The target is the Aste57867_19320 protein of Aphanomyces stellatus, or possibly one domain of it: MVSEIKAYREPSAMELKHLDQFLAKSESNSAISIIQQAIDILQDEINDESEQDIAVAFNVMEDEKKAAMFIRMKGVARNIWLRRHISLLVMNEKELYEKHKKANE

The starting binder is a nanobody (VHH) of 124 residues: QVQLVESGGGLVQPGGSLRLSCAASGFTFSDHSMNWVRQPPGKGLEWVSAISVLTGRSYYADSVEGRFTIIRDNDKKMVYLQMTSLKTEDTAVYYCARVGGGPGSIFDFSPDPEGQGTQVTVSS

Structure prediction before any mutation:
């Protein structure tokens, strides 16, 4: 129930549309910021991966949930977690290749 | 408009070498895995090689493994197929093909090639 406030006016359709656009932009910017932070960490702080494996790691960070976890990790645990996810991507692709070979026999 | 332009084919003797080129335009090249496929005379399309956009790894059909190398150059939007130790069985029209960037799509090539292809003939 809207309480009656003196001097209150109802927002226009344009004002409501503007608010909706602002909220949607804020949510999108938060997702971009998380992925951007993960990319910055990969480039600035990860020294023990090859250039090829760093490129794979960029694809890991396209998953917003994984990027959010990665930016909060530090030290050895982060390195182990990252190596595992790189390895999972590579292993999954190898499995698809083996299925492709088998289907074409 | 997507364009894939193959070149570098020719007539070679068995045991010879060739390098095929594929020039890509009309799409975001770096978002796609790339394949080479071939069509031997009187036969259907046969998958030859792929290079993954996700992992950067290269994959080969058993019949060409150890003899062919797929090479990708994102800066030039080019894919190459370096062929060595060529056999008469390698005679075909060779096409490059793009596939989507998602997992599992690297081996899903179109049955209709997008380019005109380049002829490779291996004969004495």
């Amino acid at each position: 129930m809207v309480s009656e406030i003196k001097a209150y006016r109802e927002p226009s359709a344009m004002e409501l549309k503007h608010l909706d656009q602002f909220l949607a932009k804020s949510e999108s910017n938060s997702a971009i910021s998380i992925i951007q932070q993960a990319i910055d960490i990969l480039q600035d702080e990860i020294n023990d991966e090859s250039e090829q494996d760093i490129a794979v790691a960029f694809n890991v960070m396209e998953d917003e949930k994984k990027a959010a976890m990665f930016i909060r990790m530090k030290g050895v645990a982060r390195n182990i977690w990252l190596r595992r996810h790189i390895s999972l991507l590579v292993m999954n692709e190898k499995e698809l290749y083996e299925k492709h070979k088998k289907a074409n026999e | 408009q997507v364009q894939l332009v193959e070149s570098g084919g020719g007539l070679v003797q068995p045991g010879g070498s060739l390098r095929l080129s594929c020039a890509a335009s009309g799409f975001t090249f770096s978002d796609h895995s790339m394949n080479w496929v071939r069509q031997p005379p009187g036969k259907g399309l046969e998958w030859v090689s792929a290079i993954s956009v996700l992992t950067g790894r290269s994959y080969y059909a058993d019949s060409v493994e150890g003899r062919f190398t797929i090479i990708r150059d994102n800066d030039k939007k080019m894919v190459y197929l370096q062929m060595t130790s060529l056999k008469t069985e390698d005679t075909a029209v060779y096409y490059c093909a793009r596939v989507g960037g998602g997992p599992g799509s690297i081996f899903d090539f179109s049955p209709d090639p997008e380019g005109q292809g380049t002829q490779v003939t291996v004969s004495s």

The site is largely helical. At the start, binder Ser52, Thr55 and Tyr59 hydrogen-bond to target Glu93, binder Trp47 and Phe107 rest against target Tyr97, and binder Asp62 forms a salt bridge with target Lys101. Numbering is sequential along each chain and follows no antibody scheme.

All structures and binding effects here come from a computer model, and none is measured. Each step mutates the reference, meaning the best design so far, and is judged against it.

## Step 1: position 52

Q: Binder Ser52 hydrogen-bonds to target Glu93. What does aspartate in place of Ser52 do?

A: Computed binding goes down sharply, and serine stays. The model cannot place the variant reliably, probably because a hydrogen-bond donor has become a negative charge facing another.

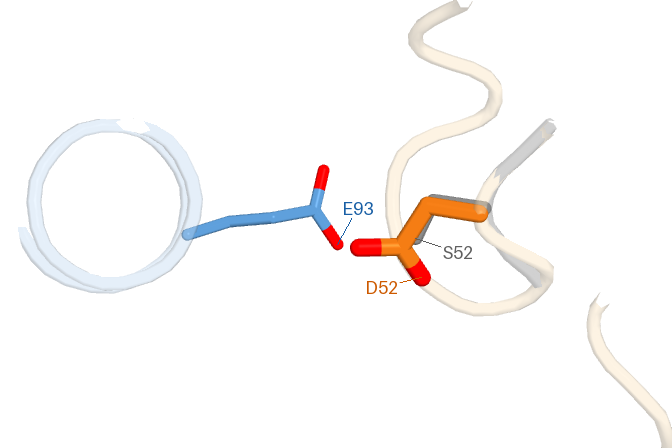
Aspartate in place of Ser52 beside target Glu93, with the old side chain gray, the new one orange and target residues blue. Only one of the repeated predictions is pictured each time, with dashes for its possible hydrogen bonds; a bond that most other predictions lack is treated as absent in the text.

## Step 2: position 54

Q: Binder Leu54 lies against target Asn59 and shares a backbone hydrogen bond with it. How does methionine in place of Leu54 fare?

A: Predicted affinity is about the same, so leucine remains. Methionine keeps both contacts and also reaches target Leu89, which apparently adds little.

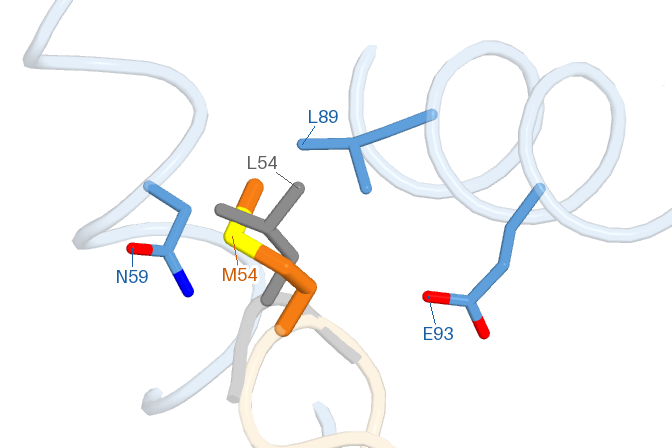
Methionine in place of Leu54, with target Asn59, Leu89 and Glu93.

## Step 3: position 104

Q: Binder Gly104 only grazes target Leu96. What happens with tyrosine in place of Gly104?

A: The mutation is predicted to be tolerated, but brings no gain and is not kept. The binder shifts, yet tyrosine still only brushes Leu96, suggesting that the ring finds little to hold.

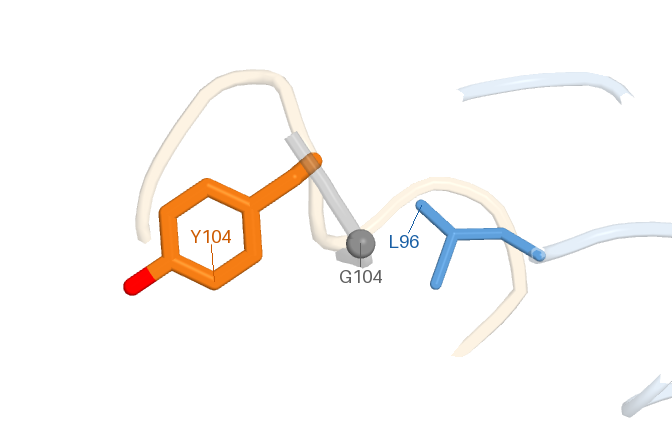
Tyrosine in place of Gly104, near target Leu96.

## Step 4: position 55

Q: Binder Thr55 sits against target Val90 and Glu93, hydrogen-bonds to the latter and has a backbone hydrogen bond with target Gln52. What about tyrosine in place of Thr55?

A: This variant is less likely to bind, by the model, and is dropped. Its placement is uncertain. The large ring may not fit where threonine holds its hydroxyl close to Glu93.

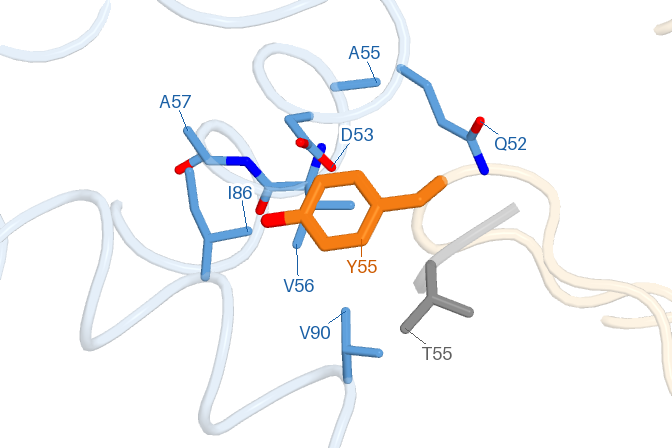
Tyrosine in place of Thr55, with target residues including Gln52, Val56 and Val90.

## Step 5: position 56

Q: Binder Gly56 scarcely meets target Gln52. What comes of arginine in place of Gly56?

A: Computed binding goes up, and this becomes the reference. Arg56 lies against target Gln52 and Ala55, with a backbone hydrogen bond to Gln52. Its long side chain plausibly covers surface that glycine leaves bare.

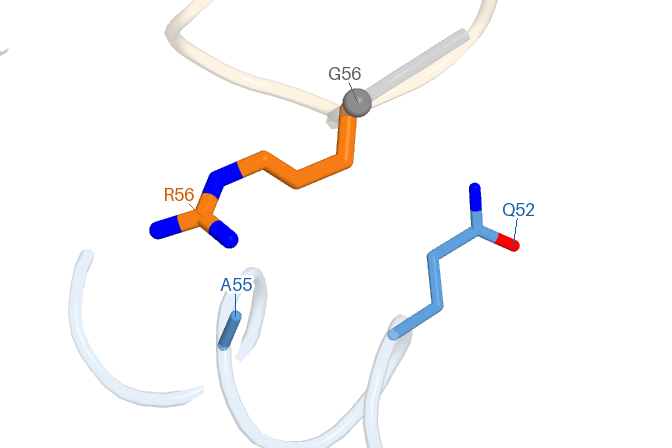
Arginine in place of Gly56, with target Gln52 and Ala55.

## Step 6: position 54

Q: With Arg56 present, binder Leu54 retains its packing and backbone hydrogen bond with target Asn59. What does methionine in place of Leu54 do here?

A: Computed binding again holds level, and leucine stays. Methionine makes the same contacts, so either hydrophobic side chain seems adequate.

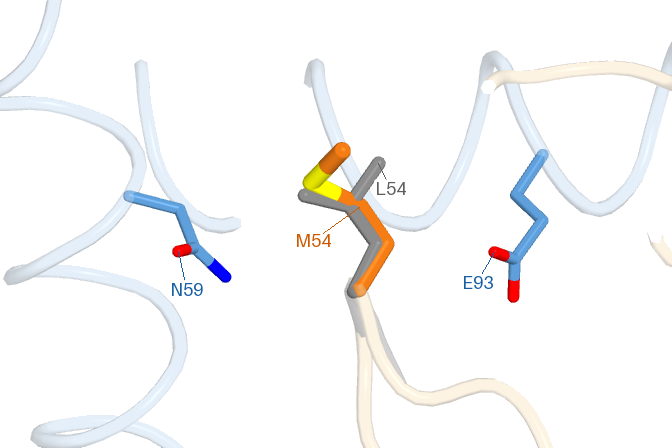
Methionine in place of Leu54, with target Asn59 and Glu93.

## Step 7: positions 55 and 59

Q: Binder Thr55 and Tyr59 both touch and hydrogen-bond to target Glu93, and they lean on target Val90 and Tyr97 respectively. What follows from isoleucine in place of Thr55 with lysine in place of Tyr59?

A: Predicted affinity is far lower, and neither is kept. No dependable pose emerges. Both hydroxyls serving Glu93 are gone, and lysine's positive charge apparently cannot compensate, though the two effects cannot be separated.

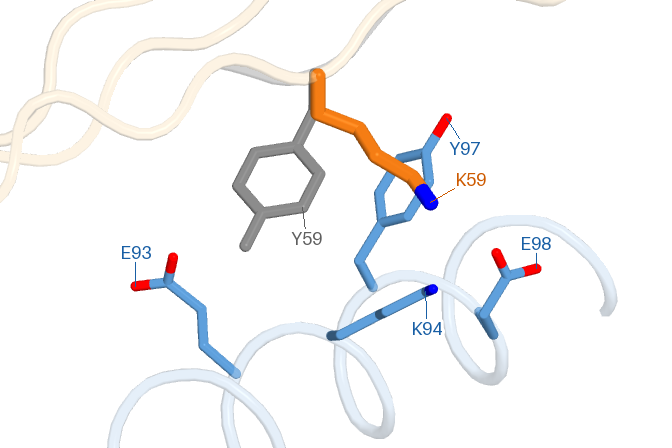
Lysine in place of Tyr59, with target Glu93, Lys94, Tyr97 and Glu98.

## Step 8: positions 55 and 59

Q: At the same two partners of target Glu93, what about valine in place of Thr55 with glutamate in place of Tyr59?

A: The pair is predicted to be severely damaging, and the reference stands. The model finds no convincing arrangement. Valine has threonine's shape without its hydroxyl, while glutamate brings a like charge toward Glu93; either or both may be responsible.

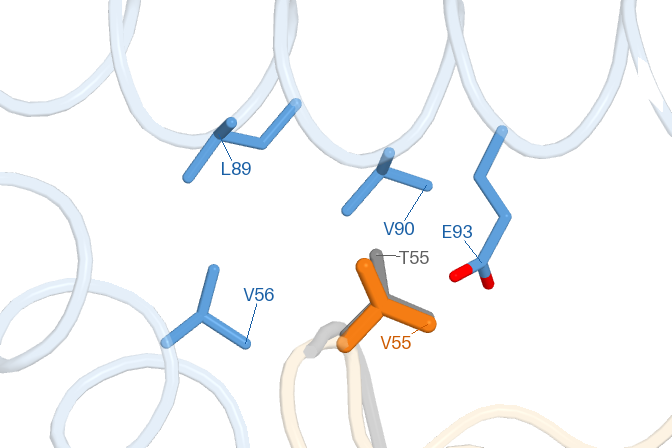
Valine in place of Thr55, with target Val56, Leu89, Val90 and Glu93.

## Step 9: position 59

Q: Binder Tyr59 spans target Glu93 and Tyr97. What does isoleucine in place of Tyr59 do alone?

A: By the model, the variant is far less likely to bind, so tyrosine stays. There is no trustworthy pose to inspect, but hydrophobic bulk seems insufficient. The position probably needs the hydroxyl, the ring or both.

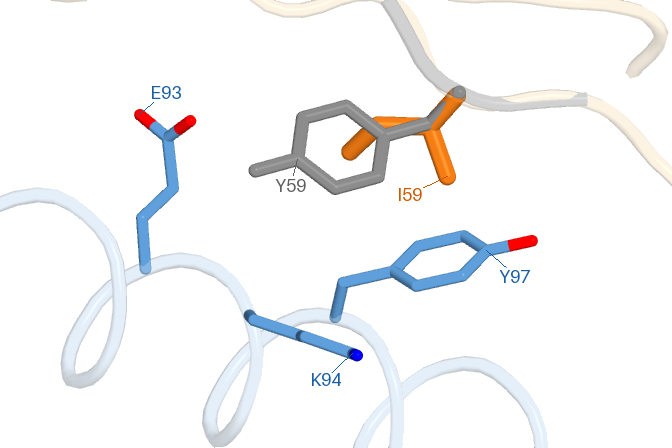
Isoleucine in place of Tyr59, with target Glu93, Lys94 and Tyr97.

## Step 10: position 52

Q: Binder Ser52 offers its hydroxyl to target Glu93. How does alanine in place of Ser52 fare?

A: Computed binding falls steeply, and the mutation is discarded. The complex is no longer modelled with confidence. Since alanine adds neither bulk nor charge, the lost hydrogen bond is the likely cause, and may also matter in step 1.

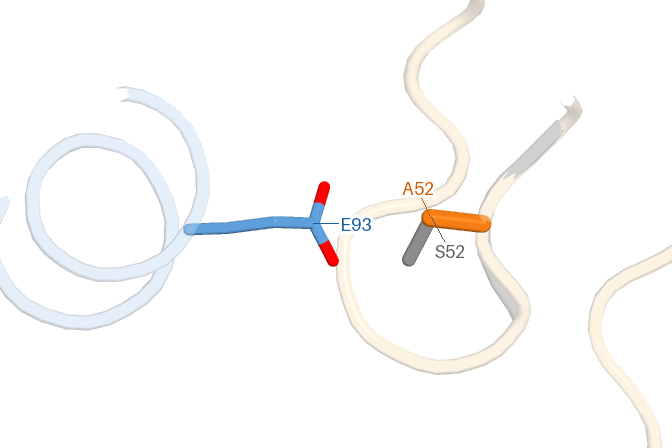
Alanine in place of Ser52, beside target Glu93.

## Step 11: position 109

Q: Binder Phe109 rests on target His100 and Asn104. What happens with leucine in place of Phe109?

A: Predicted affinity hardly moves, and the reference is unchanged. Leucine makes no lasting contact with the target, which suggests that the phenylalanine contacts contribute little.

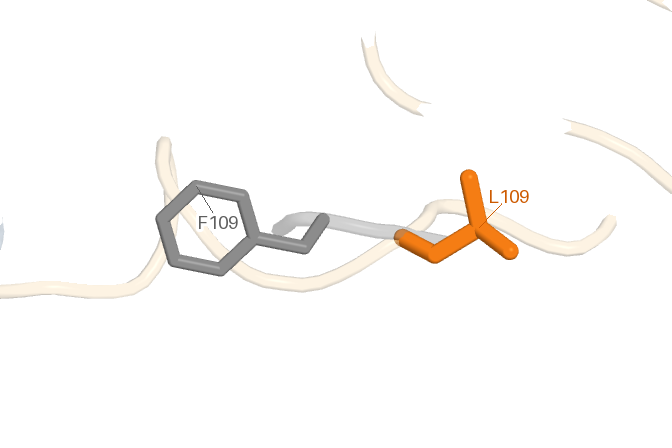
Leucine in place of Phe109, with no target residue close enough to draw.

## Step 12: positions 103 and 109

Q: Binder Pro103 has no consistent target contact, while Phe109 meets target His100 and Asn104. What comes of lysine in place of Pro103 with tyrosine in place of Phe109?

A: The pair is predicted to be advantageous, and both enter the reference. In a shifted pose, Lys103 forms a salt bridge with target Glu62, Tyr109 rests on target His100, and binder Trp47 regains contact with that histidine. The new charge pair is a plausible cause, but neither mutation is tested alone.

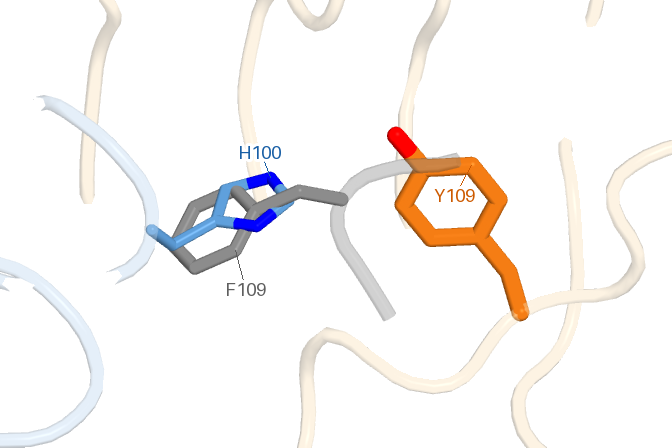
Tyrosine in place of Phe109, beside target His100.

## Step 13: position 56

Q: Binder Arg56 now touches target Ala55 and has a backbone hydrogen bond with target Gln52. What does the reversion, glycine in place of Arg56, do?

A: Predicted affinity is lower, so arginine stays. Glycine only skims Gln52, and a new contact between binder Thr55 and target Val56 does not make up the loss. This supports the value of a side chain here.

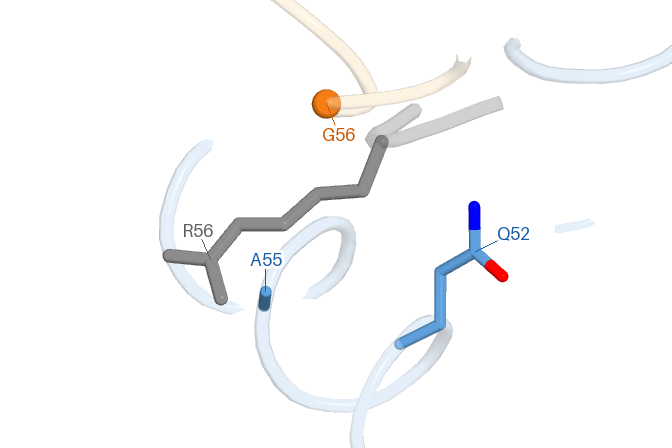
Glycine in place of Arg56, with target Gln52 and Ala55.

## Step 14: positions 57 and 59

Q: Binder Arg57 forms a salt bridge with target Asp53 and lies on target Val90, while Tyr59 engages target Glu93 and Tyr97. What about tryptophan in place of Arg57 with glutamine in place of Tyr59?

A: Computed binding drops a long way, and both are rejected. The pose is unreliable. Losing Tyr59 might suffice, given step 9, but losing the salt bridge may contribute.

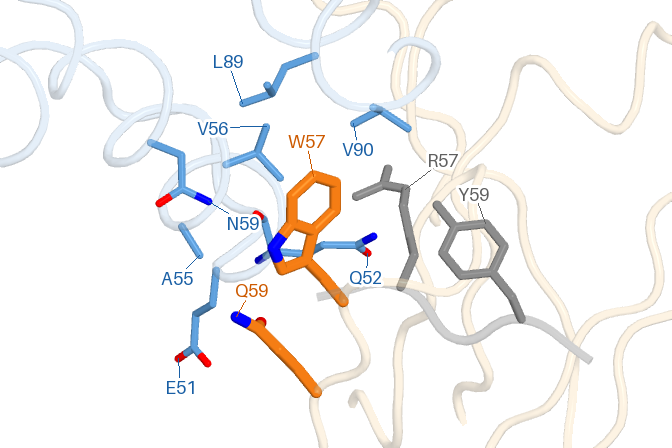
Tryptophan in place of Arg57 and glutamine in place of Tyr59, with target residues including Gln52, Val56 and Val90.

## Step 15: position 57

Q: Binder Arg57 contacts target Asp53 and Val90. What does asparagine in place of Arg57 do alone?

A: The mutation is predicted to be damaging and is not kept. Asn57 hydrogen-bonds to target Gln52, whose backbone hydrogen bond with the binder passes from Arg56 to Thr55. Binder Lys103 also gains a hydrogen bond to target Asn59. These apparently cannot replace arginine's salt bridge and packing.

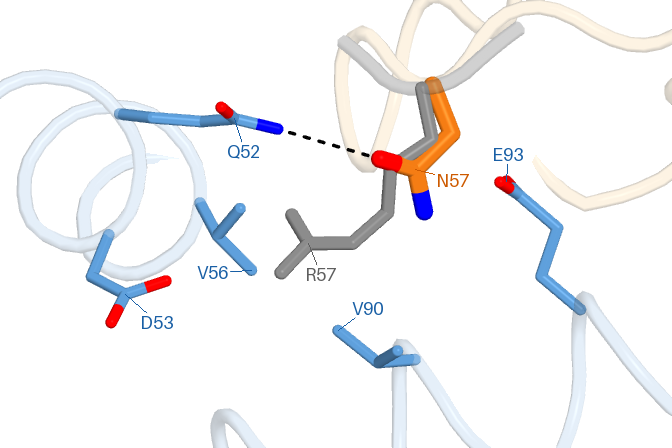
Asparagine in place of Arg57, with target residues including Gln52, Asp53 and Val90.

## Step 16: position 56

Q: Binder Arg56 meets target Ala55 and keeps its backbone hydrogen bond with target Gln52. How does phenylalanine in place of Arg56 fare?

A: Predicted affinity is higher, making this the reference. Phe56 preserves the backbone bond and covers target Gln52, Ala55 and Val56, while binder Val53 gains a backbone hydrogen bond with target Asn59. This partly nonpolar patch seems to reward packing, with no need for a positive charge.

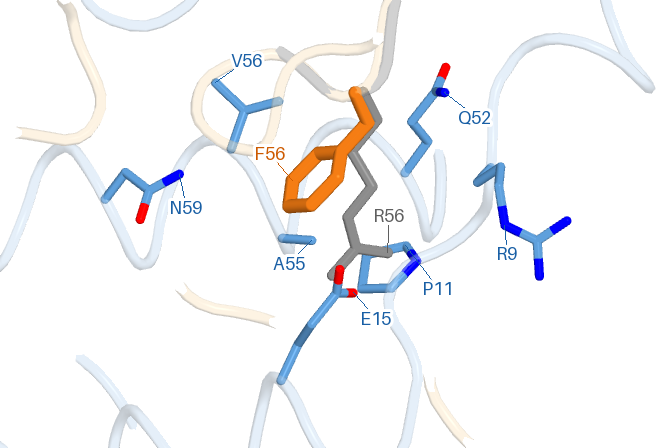
Phenylalanine in place of Arg56, with target residues including Gln52, Ala55, Val56 and Asn59.

## Step 17: position 28

Q: Binder Thr28 makes no regular contact with the target. What happens with asparagine in place of Thr28?

A: Computed binding is essentially unchanged, and threonine remains. Asparagine finds no stable partner either, which probably explains the result. Elsewhere, binder Phe56 loses its packing against target Gln52, and binder Asp62 is no longer near the like charge of target Glu105.

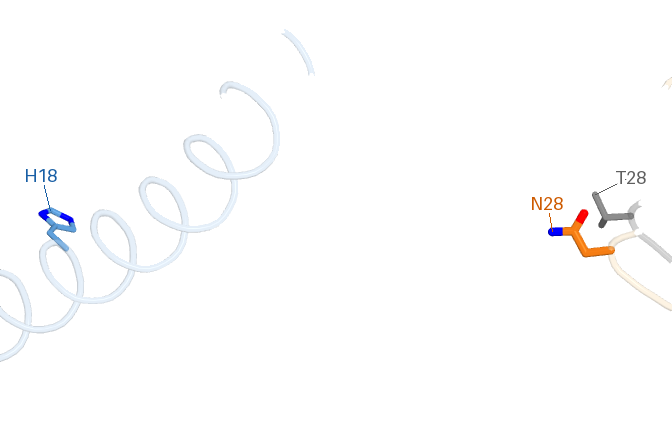
Asparagine in place of Thr28, with target His18.

## Step 18: positions 58 and 103

Q: Binder Ser58 has no settled target contact, while Lys103 hydrogen-bonds to target Asn59 and forms a salt bridge with target Glu62. What follows from phenylalanine in place of Ser58 with glutamine in place of Lys103?

A: The model rates this variant less likely to bind, so neither is carried forward. The binder shifts, Phe58 reaches target Glu4, and Gln103 only grazes Glu62. The lost salt bridge is a reasonable suspect, though the added ring could also be at fault.

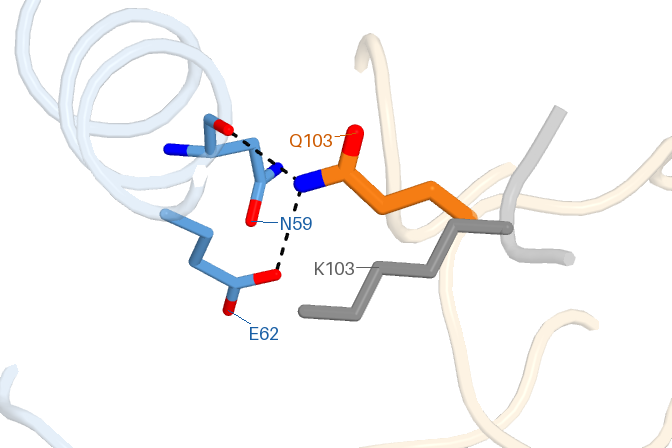
Glutamine in place of Lys103, with target Asn59 and Glu62.

## Step 19: position 107

Q: Binder Phe107 sits against target Leu96, Tyr97 and His100. What does serine in place of Phe107 do?

A: Predicted affinity is much lower, and phenylalanine stays. Serine holds none of these contacts, and the pose moves. Binder Ala50, Leu54 and Tyr59 gain packing against target Tyr97, Glu93 and Lys94 respectively, while binder Val53 and Tyr60 lose backbone hydrogen bonds to the target. A small polar residue probably cannot cover this largely hydrophobic surface.

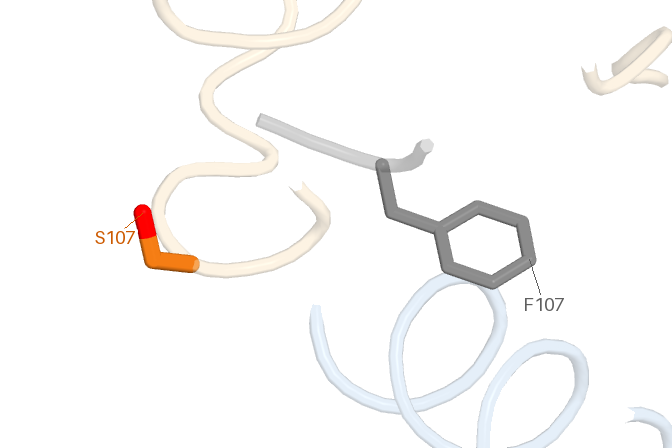
Serine in place of Phe107, with no target residue close enough to draw.

## The resulting design

The best design overall comes from step 16: QVQLVESGGGLVQPGGSLRLSCAASGFTFSDHSMNWVRQPPGKGLEWVSAISVLTFRSYYADSVEGRFTIIRDNDKKMVYLQMTSLKTEDTAVYYCARVGGGKGSIFDYSPDPEGQGTQVTVSS

It carries phenylalanine in place of Gly56, lysine in place of Pro103 and tyrosine in place of Phe109. By the model it is far more likely to bind than the start, although its interface is predicted with only moderate confidence.

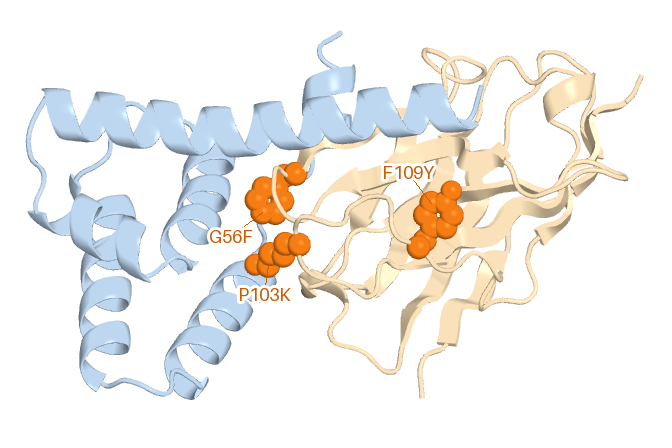
The whole final complex, with the target pale blue, the binder pale orange and the side chains that differ from the start as orange spheres.

## What this target wants

The predictions favor hydroxyl groups around target Glu93, supplied by binder Ser52, Thr55 and Tyr59, and a large hydrophobic residue, Phe107, against target Leu96, Tyr97 and His100. Beside this core, they favor a side chain at binder position 56 that covers target Gln52, Ala55 and Val56, with phenylalanine the best tried. They also favor positive charges facing target acids: binder Arg57 at Asp53 and, less certainly, binder Lys103 at Glu62.

Binder positions 28, 54, 104 and 109 accept the single mutations tried, with no predicted gain. The predictions argue against removing the hydroxyls around target Glu93, placing acids beside it, putting a bulky ring at binder position 55, or trading the large side chains at binder positions 56, 57 and 107 for small ones.